# A nanobody against a DUF1330 domain-containing protein

The target, a DUF1330 domain-containing protein from Bacteroidota, had this sequence: MAITLMVSIKVEDFAKWKAAFDAAASMREKMGIKILGIFQEVVDERSVSLISEYPSLEVAKAILASPEWEAAQQKAGVIGGFQVTYFNKVQ

The starting nanobody had this sequence: QVQLVESGGRLVQTGGSLRLSCAASGDTFDIFNMGWFRQAPGKEREFVAAIILDLSAKYYADSVAGRFTISRDNAKNTVALQMNSLKPEDTAIYYCAAGPTVSLETADAYWGQGTQVTVSS

This is the structural model for those sequences.
Amino acid sequence: MAITLMVSIKVEDFAKWKAAFDAAASMREKMGIKILGIFQEVVDERSVSLISEYPSLEVAKAILASPEWEAAQQKAGVIGGFQVTYFNKVQ
Amino acid sequence: QVQLVESGGRLVQTGGSLRLSCAASGDTFDIFNMGWFRQAPGKEREFVAAIILDLSAKYYADSVAGRFTISRDNAKNTVALQMNSLKPEDTAIYYCAAGPTVSLETADAYWGQGTQVTVSS
């Protein structure tokens, strides 16, 4: 059952992060990840939130727990603020 | 073209353990996800466990979580399923599957011929 995630992060540079994010599009496609929205905080452009759909809760937890995923976040310039919330879509 | 060969299925007693193995050969360059499914007589094939190879990220069906462990031997293109605390409900033909995406139930996925696991009372 597909699961919705909200991920909130702080990045050192938005343009650097966005370029790395865009370059990972084929990898997201292989993982079955759909990006529903990307948002910046109204004042601090380095505070970024993403709403995504993953194939299942188990797949999402496995991906986010992976050291390779963690390393990719660090290479893209994620420096903190990491928060993940899992949602059931009701509408 | 990818070929998958399962091995290790046999008769075991309830509470026992068993290790299945799946060897992949051929053009394995684009394989992203490998996993195990099972089918009991008269039932639909169901997901058991998988590993996203590039991430070594493992995930399991709820019915086997904590009892089964999937692992990878990169040197031999082999994926194994360690099955502990076996129950009669685990009786099934176990199939190895591999594919270019996380979705293993698509036309792009490759399947082995299956190996029979029987858990006696």

Residues are numbered sequentially along each chain, not by an antibody scheme. All structures were computer models, and every effect on binding was predicted from them rather than measured.

The site was mostly helical. One stretch of the target presented M27, K30 and M31, and another presented E58, V59, A62 and I63, followed by S66, E68 and W69. The nanobody met the first with F32 from CDR1 and T101 and V102 from CDR3. It met the second mainly with I52, L55, A57 and Y59 from CDR2. Each variant was built on the best design so far and compared with it.

## The CDR3 margin and the CDR2 face

The first variant carried S103D, at a CDR3 serine that had no consistent contact with the target. Predicted affinity was essentially unchanged. The aspartate found no stable partner either, and the substitution was not kept.

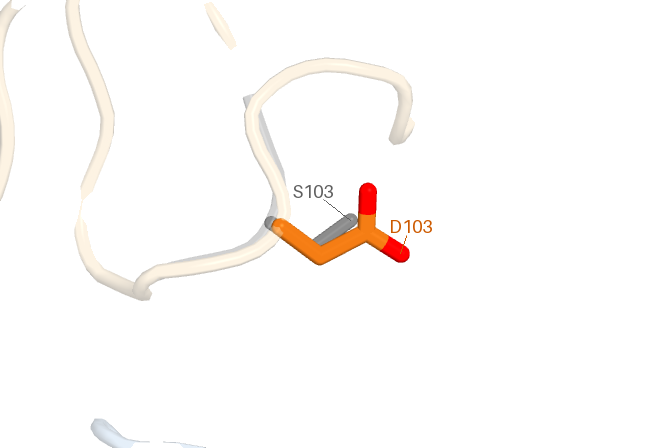
S103D, with no target residue near enough to draw; close-ups show the old side chain in gray, the new one in orange and target residues in blue. Dashes in these pictures mark polar contacts in a single prediction; some don't hold up in repeat predictions, and the text doesn't count them.

Y59V replaced a CDR2 tyrosine that lay against the target's E58, V59 and A62. Predicted affinity decreased sharply, and the complex could no longer be modelled with confidence. A short, branched valine probably could not cover the stretch of helix that the ring had spanned. The tyrosine stayed.

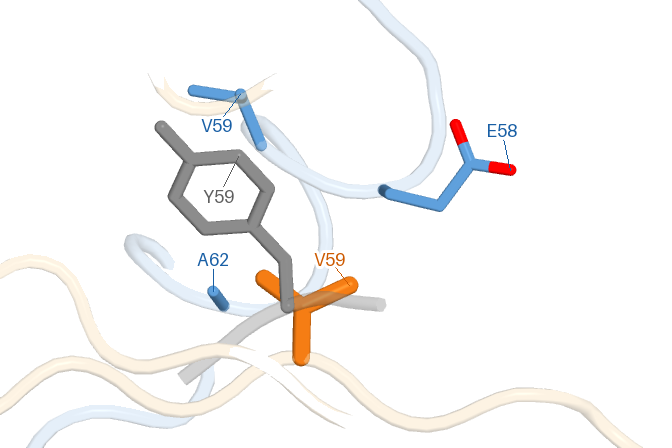
Y59V beside the target's E58, V59 and A62.

K58T changed the neighboring lysine, which only grazed the target's A62. The variant held level in predicted affinity and was set aside. Threonine grazed A62 in the same way, suggesting that this side chain contributed little. A backbone hydrogen bond from the nanobody's L55 to the target's S66 disappeared at no evident net cost.

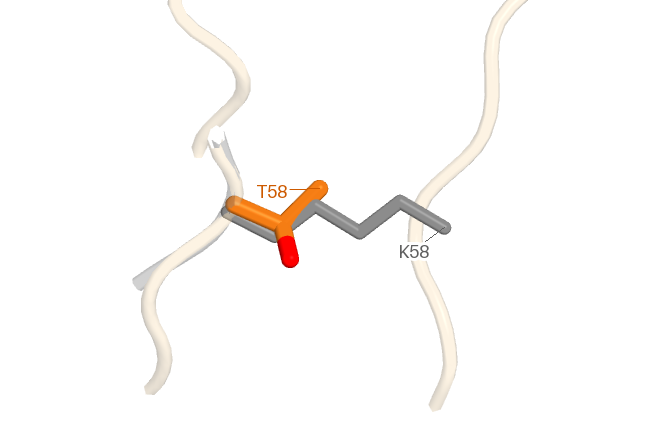
K58T, with no target residue close enough to be shown.

The next variant combined S56K and Y59R in CDR2. The serine had brushed the target's E68, while the tyrosine covered E58, V59 and A62. A large decrease in predicted affinity followed, with no reliable pose, and both were discarded. Positive charges near two glutamates might seem attractive, but any such benefit apparently failed to offset other costs, perhaps the loss of the ring. The two effects could not be separated.

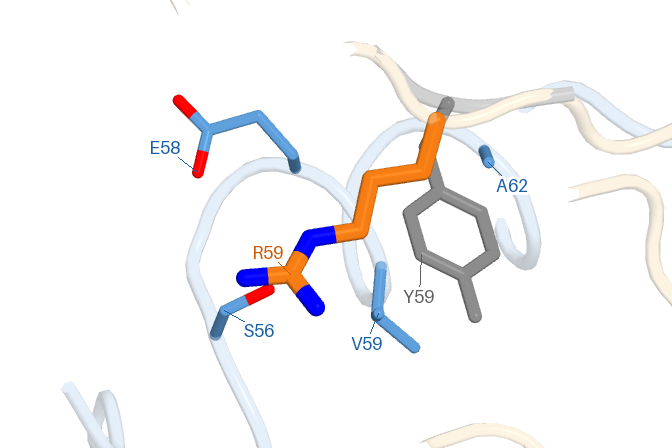
Y59R, with the variant laid onto the earlier design's pose, near the target's S56, E58, V59 and A62.

## Around the methionines and the opposing helix

F32N altered the CDR1 phenylalanine that rested on the target's M27, K30 and M31. Predicted affinity decreased steeply, and no dependable binding geometry emerged. Two methionines and the hydrocarbon stem of a lysine form a greasy surface, which a small polar amide would be expected to cover poorly. F32 was retained.

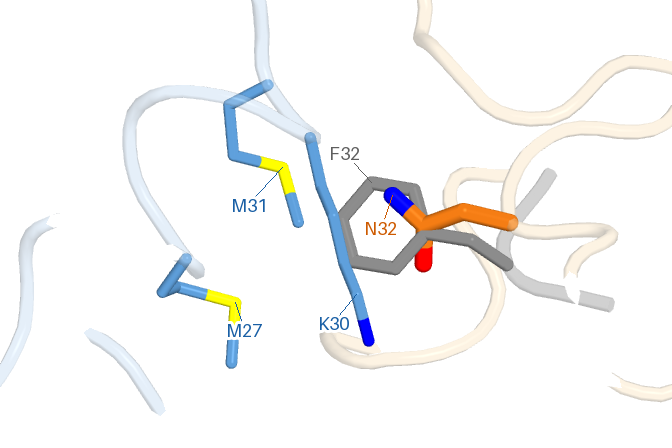
F32N against the target's M27, K30 and M31.

K58A and T101R were introduced together, at the lysine skimming the target's A62 and the CDR3 threonine that leaned on its K30. Predicted affinity increased, and this became the best design so far. A58 still only skimmed A62, R101 lay against K30, and the L55 hydrogen bond to S66 was lost. Arginine may have offered a longer packing surface, or a favorable charge near the target's E29, although no salt bridge was seen. Neither substitution was tested alone.

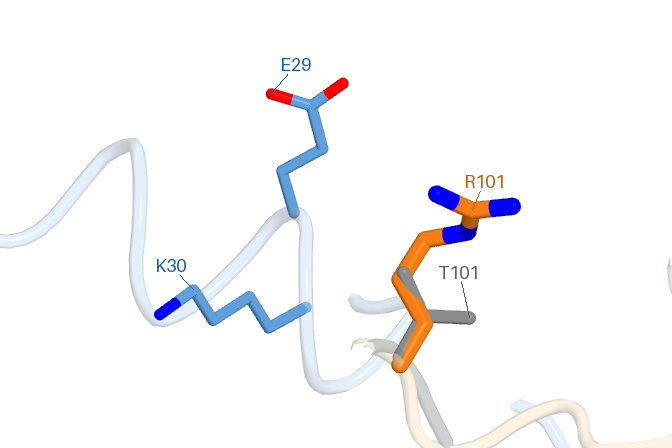
T101R with the target's E29 and K30.

A57I and R101D then changed the CDR2 alanine seated on the target's A62 and the arginine alongside K30. The pair greatly decreased predicted affinity, left the pose uncertain and was dropped. Isoleucine may have been too bulky for a close approach to the helix. Aspartate, though opposite in charge to K30, would have offered less packing surface and brought negative charge toward E29. Either could have been responsible.

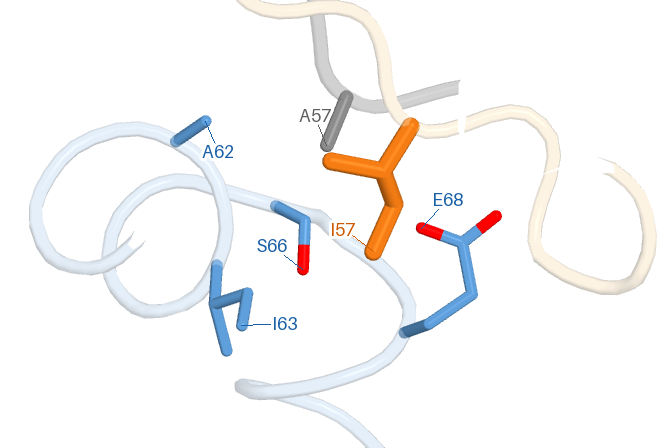
A57I among the target's A62, I63, S66 and E68.

D54E and Y59W made up the following variant, both in CDR2. The aspartate had only marginal contact with the target's E68, and the tyrosine still lay across E58, V59 and A62. Predicted affinity increased, and both were carried forward. E54 reached the target's M27, W59 kept all three of the tyrosine's partners, and the L55 hydrogen bond to S66 returned. A broader ring and a longer acidic side chain plausibly covered more surface, though their shares of the gain were unknown.

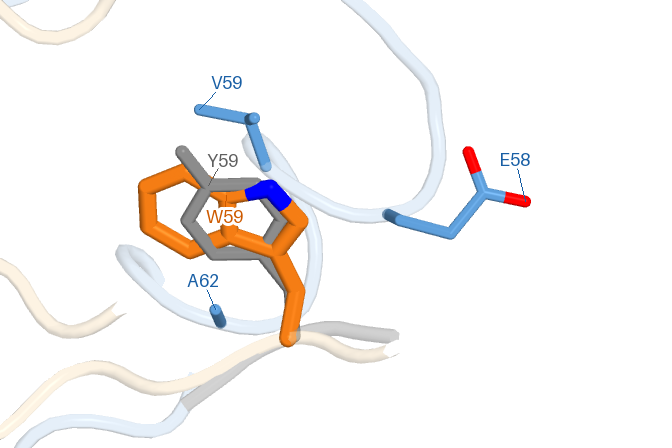
Y59W over the target's E58, V59 and A62.

F32Y added a single hydroxyl to the ring contacting the target's M27, K30 and M31. Despite the small chemical change, predicted affinity decreased drastically, and the nanobody could not be placed with confidence. The hydroxyl may have been crowded, or buried without a hydrogen-bonding partner. Aromatic character alone seemed insufficient, and phenylalanine remained.

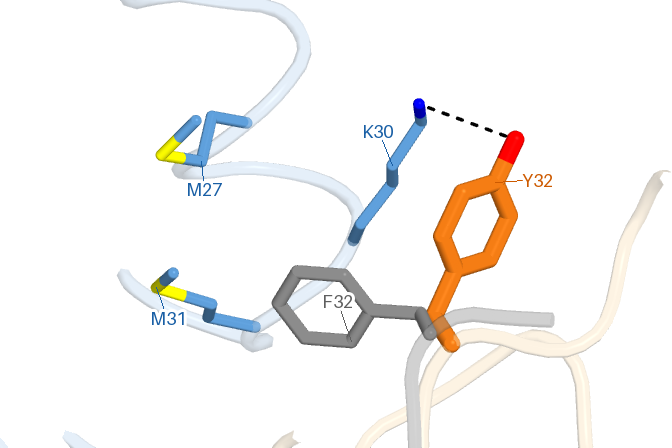
F32Y next to the target's M27, K30 and M31.

## CDR3 beside the target's K30

V102N replaced a valine that bridged the two stretches of the site: its side chain touched the target's M31 and V59, and its backbone was hydrogen-bonded to that of K30. The result was a large decrease in predicted affinity, with no trustworthy pose, so valine stayed. Asparagine could in principle make the same backbone bond, so the likelier problem was a polar amide between two nonpolar side chains.

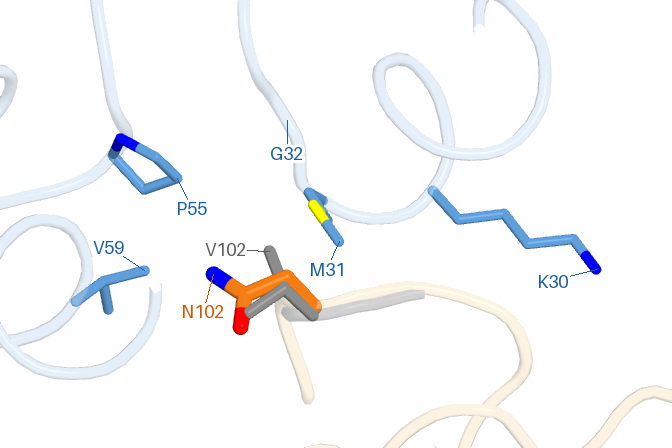
V102N surrounded by the target's K30, M31, G32, P55 and V59.

S103D was tried again, now on the design carrying D54E, K58A, Y59W and T101R, where the serine still lacked a steady partner on the target. This time predicted affinity increased, and the substitution was kept. D103 made no lasting target contact itself, but the nanobody's L55 gained one with the target's W69. The effect was presumably indirect, and its mechanism was unclear. The same substitution could thus fare differently in different backgrounds.

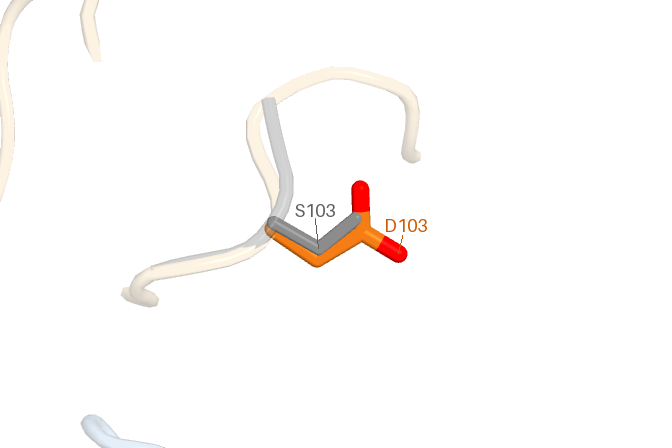
S103D, with no target residue within drawing range.

## CDR1 and CDR2 on the nonpolar patch

L55E and A57N came as a pair. By now the leucine touched the target's M27, M31, I63, E68 and W69 and made its backbone bond to S66, while the alanine sat on A62. Predicted affinity decreased severely, no convincing complex was obtained, and the pair was rejected. Glutamate would have put a charge into a largely hydrophobic patch, close to the like-charged E68. Asparagine may also have crowded A62.

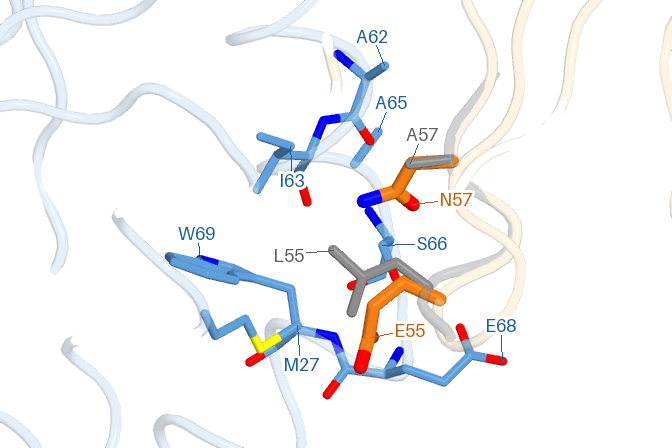
L55E and A57N, with the variant laid onto the earlier design's pose, among the target's M27, A62, I63, A65, S66, E68 and W69.

F32I and R101H changed two residues that shared the target's K30, the phenylalanine also covering M27 and M31. Predicted affinity again decreased by a wide margin, and neither was kept. I32 held on to K30 but lost both methionines, and H101 made only glancing contact with K30. Isoleucine, though hydrophobic, apparently lacked the ring's reach, but the histidine may have shared in the loss.

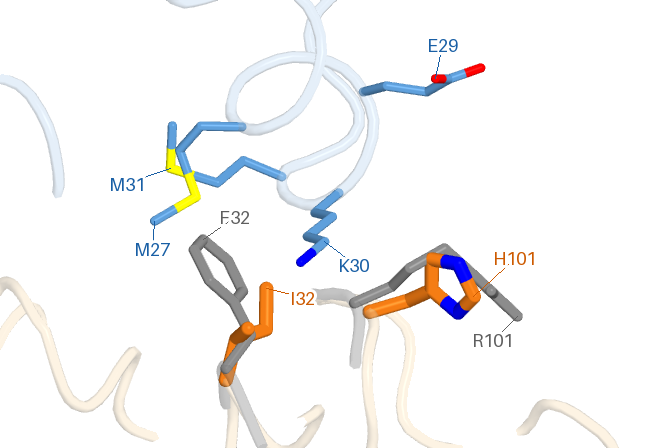
F32I and R101H with the target's M27, E29, K30 and M31.

N33S altered a CDR1 asparagine that had no persistent contact with the target. Predicted affinity increased, making this the best design so far. Serine formed no steady contact either, so direct interactions did not account for the gain. A smaller neighbor may have helped F32 or the adjacent loops settle.

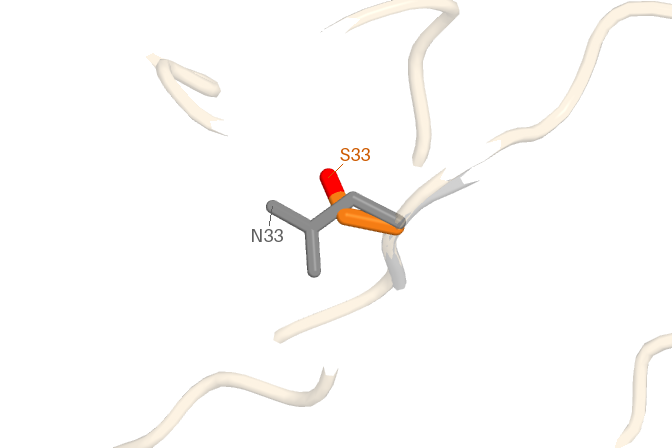
N33S, with no target residue near enough to appear.

I52L and E54D were combined in CDR2. The isoleucine lay against the target's M31 and I63, and the glutamate by now only brushed M27 and E68. Predicted affinity decreased, and the variant was not adopted. L52 kept I63 but lost M31, D54 brushed only E68, and the nanobody's L55 lost its contact with M27. Thinner coverage of the methionines was a likely cause, attributable to either substitution or both.

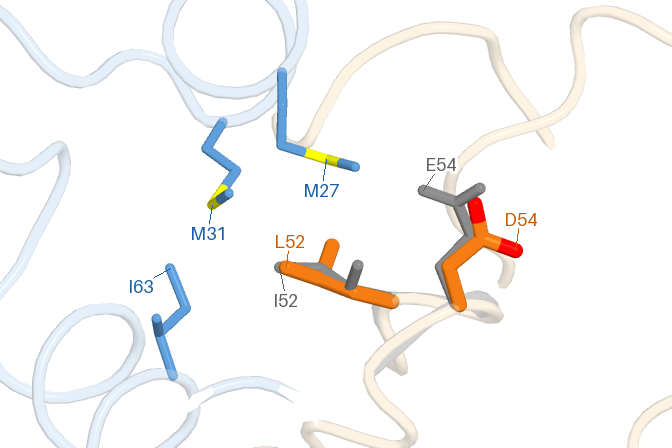
I52L and E54D near the target's M27, M31 and I63.

L55F and R101G changed the leucine then touching the target's M27, I63, E68 and W69, and the arginine lying along K30. There was a decrease in predicted affinity, and both were left behind. F55 kept M27, E68 and W69 and picked up M31, but lost I63 and the backbone bond to S66. G101 scarcely reached K30. The ring may have fitted less well than leucine, while glycine removed packing surface and may have loosened CDR3.

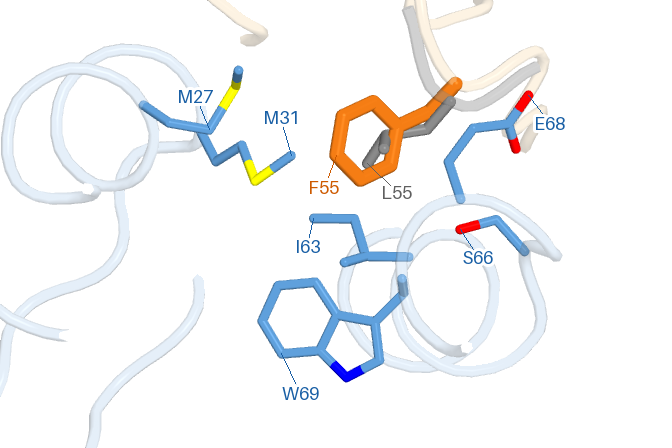
L55F among the target's M27, M31, I63, S66, E68 and W69.

## The complete interface

The best design overall carried N33S, D54E, K58A, Y59W, T101R and S103D. Its predicted affinity was far higher than that of the starting nanobody, and its interface was modelled with confidence.

Its sequence was: QVQLVESGGRLVQTGGSLRLSCAASGDTFDIFSMGWFRQAPGKEREFVAAIILELSAAWYADSVAGRFTISRDNAKNTVALQMNSLKPEDTAIYYCAAGPRVDLETADAYWGQGTQVTVSS

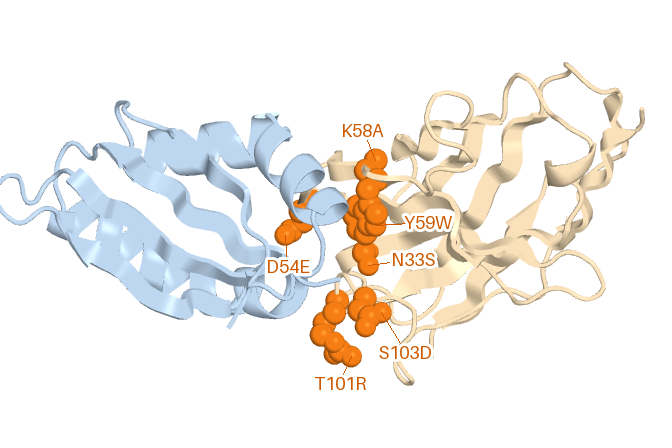
The whole final complex, with the target in pale blue, the nanobody in pale orange and side chains that differ from the start as orange spheres.

The predictions favored close nonpolar packing around the target's M27, M31, V59 and I63. On the nanobody, single substitutions made the clearest case for phenylalanine at 32, valine at 102 and a large aromatic ring at 59, where tryptophan featured in the best design. Paired substitutions pointed less firmly to isoleucine at 52, leucine at 55, a small alanine at 57 facing the target's A62, and a long arginine at 101 along its K30. Serine at 33 and, in the later background, aspartate at 103 were favored without steady target contacts of their own.

The predictions disfavored shrinking the rings at 32 and 59, adding even a hydroxyl at 32, and placing polar or charged groups on the hydrophobic patch. In the models, this target was best served by well-fitted hydrophobic side chains at the center of the site, with charges kept to the rim.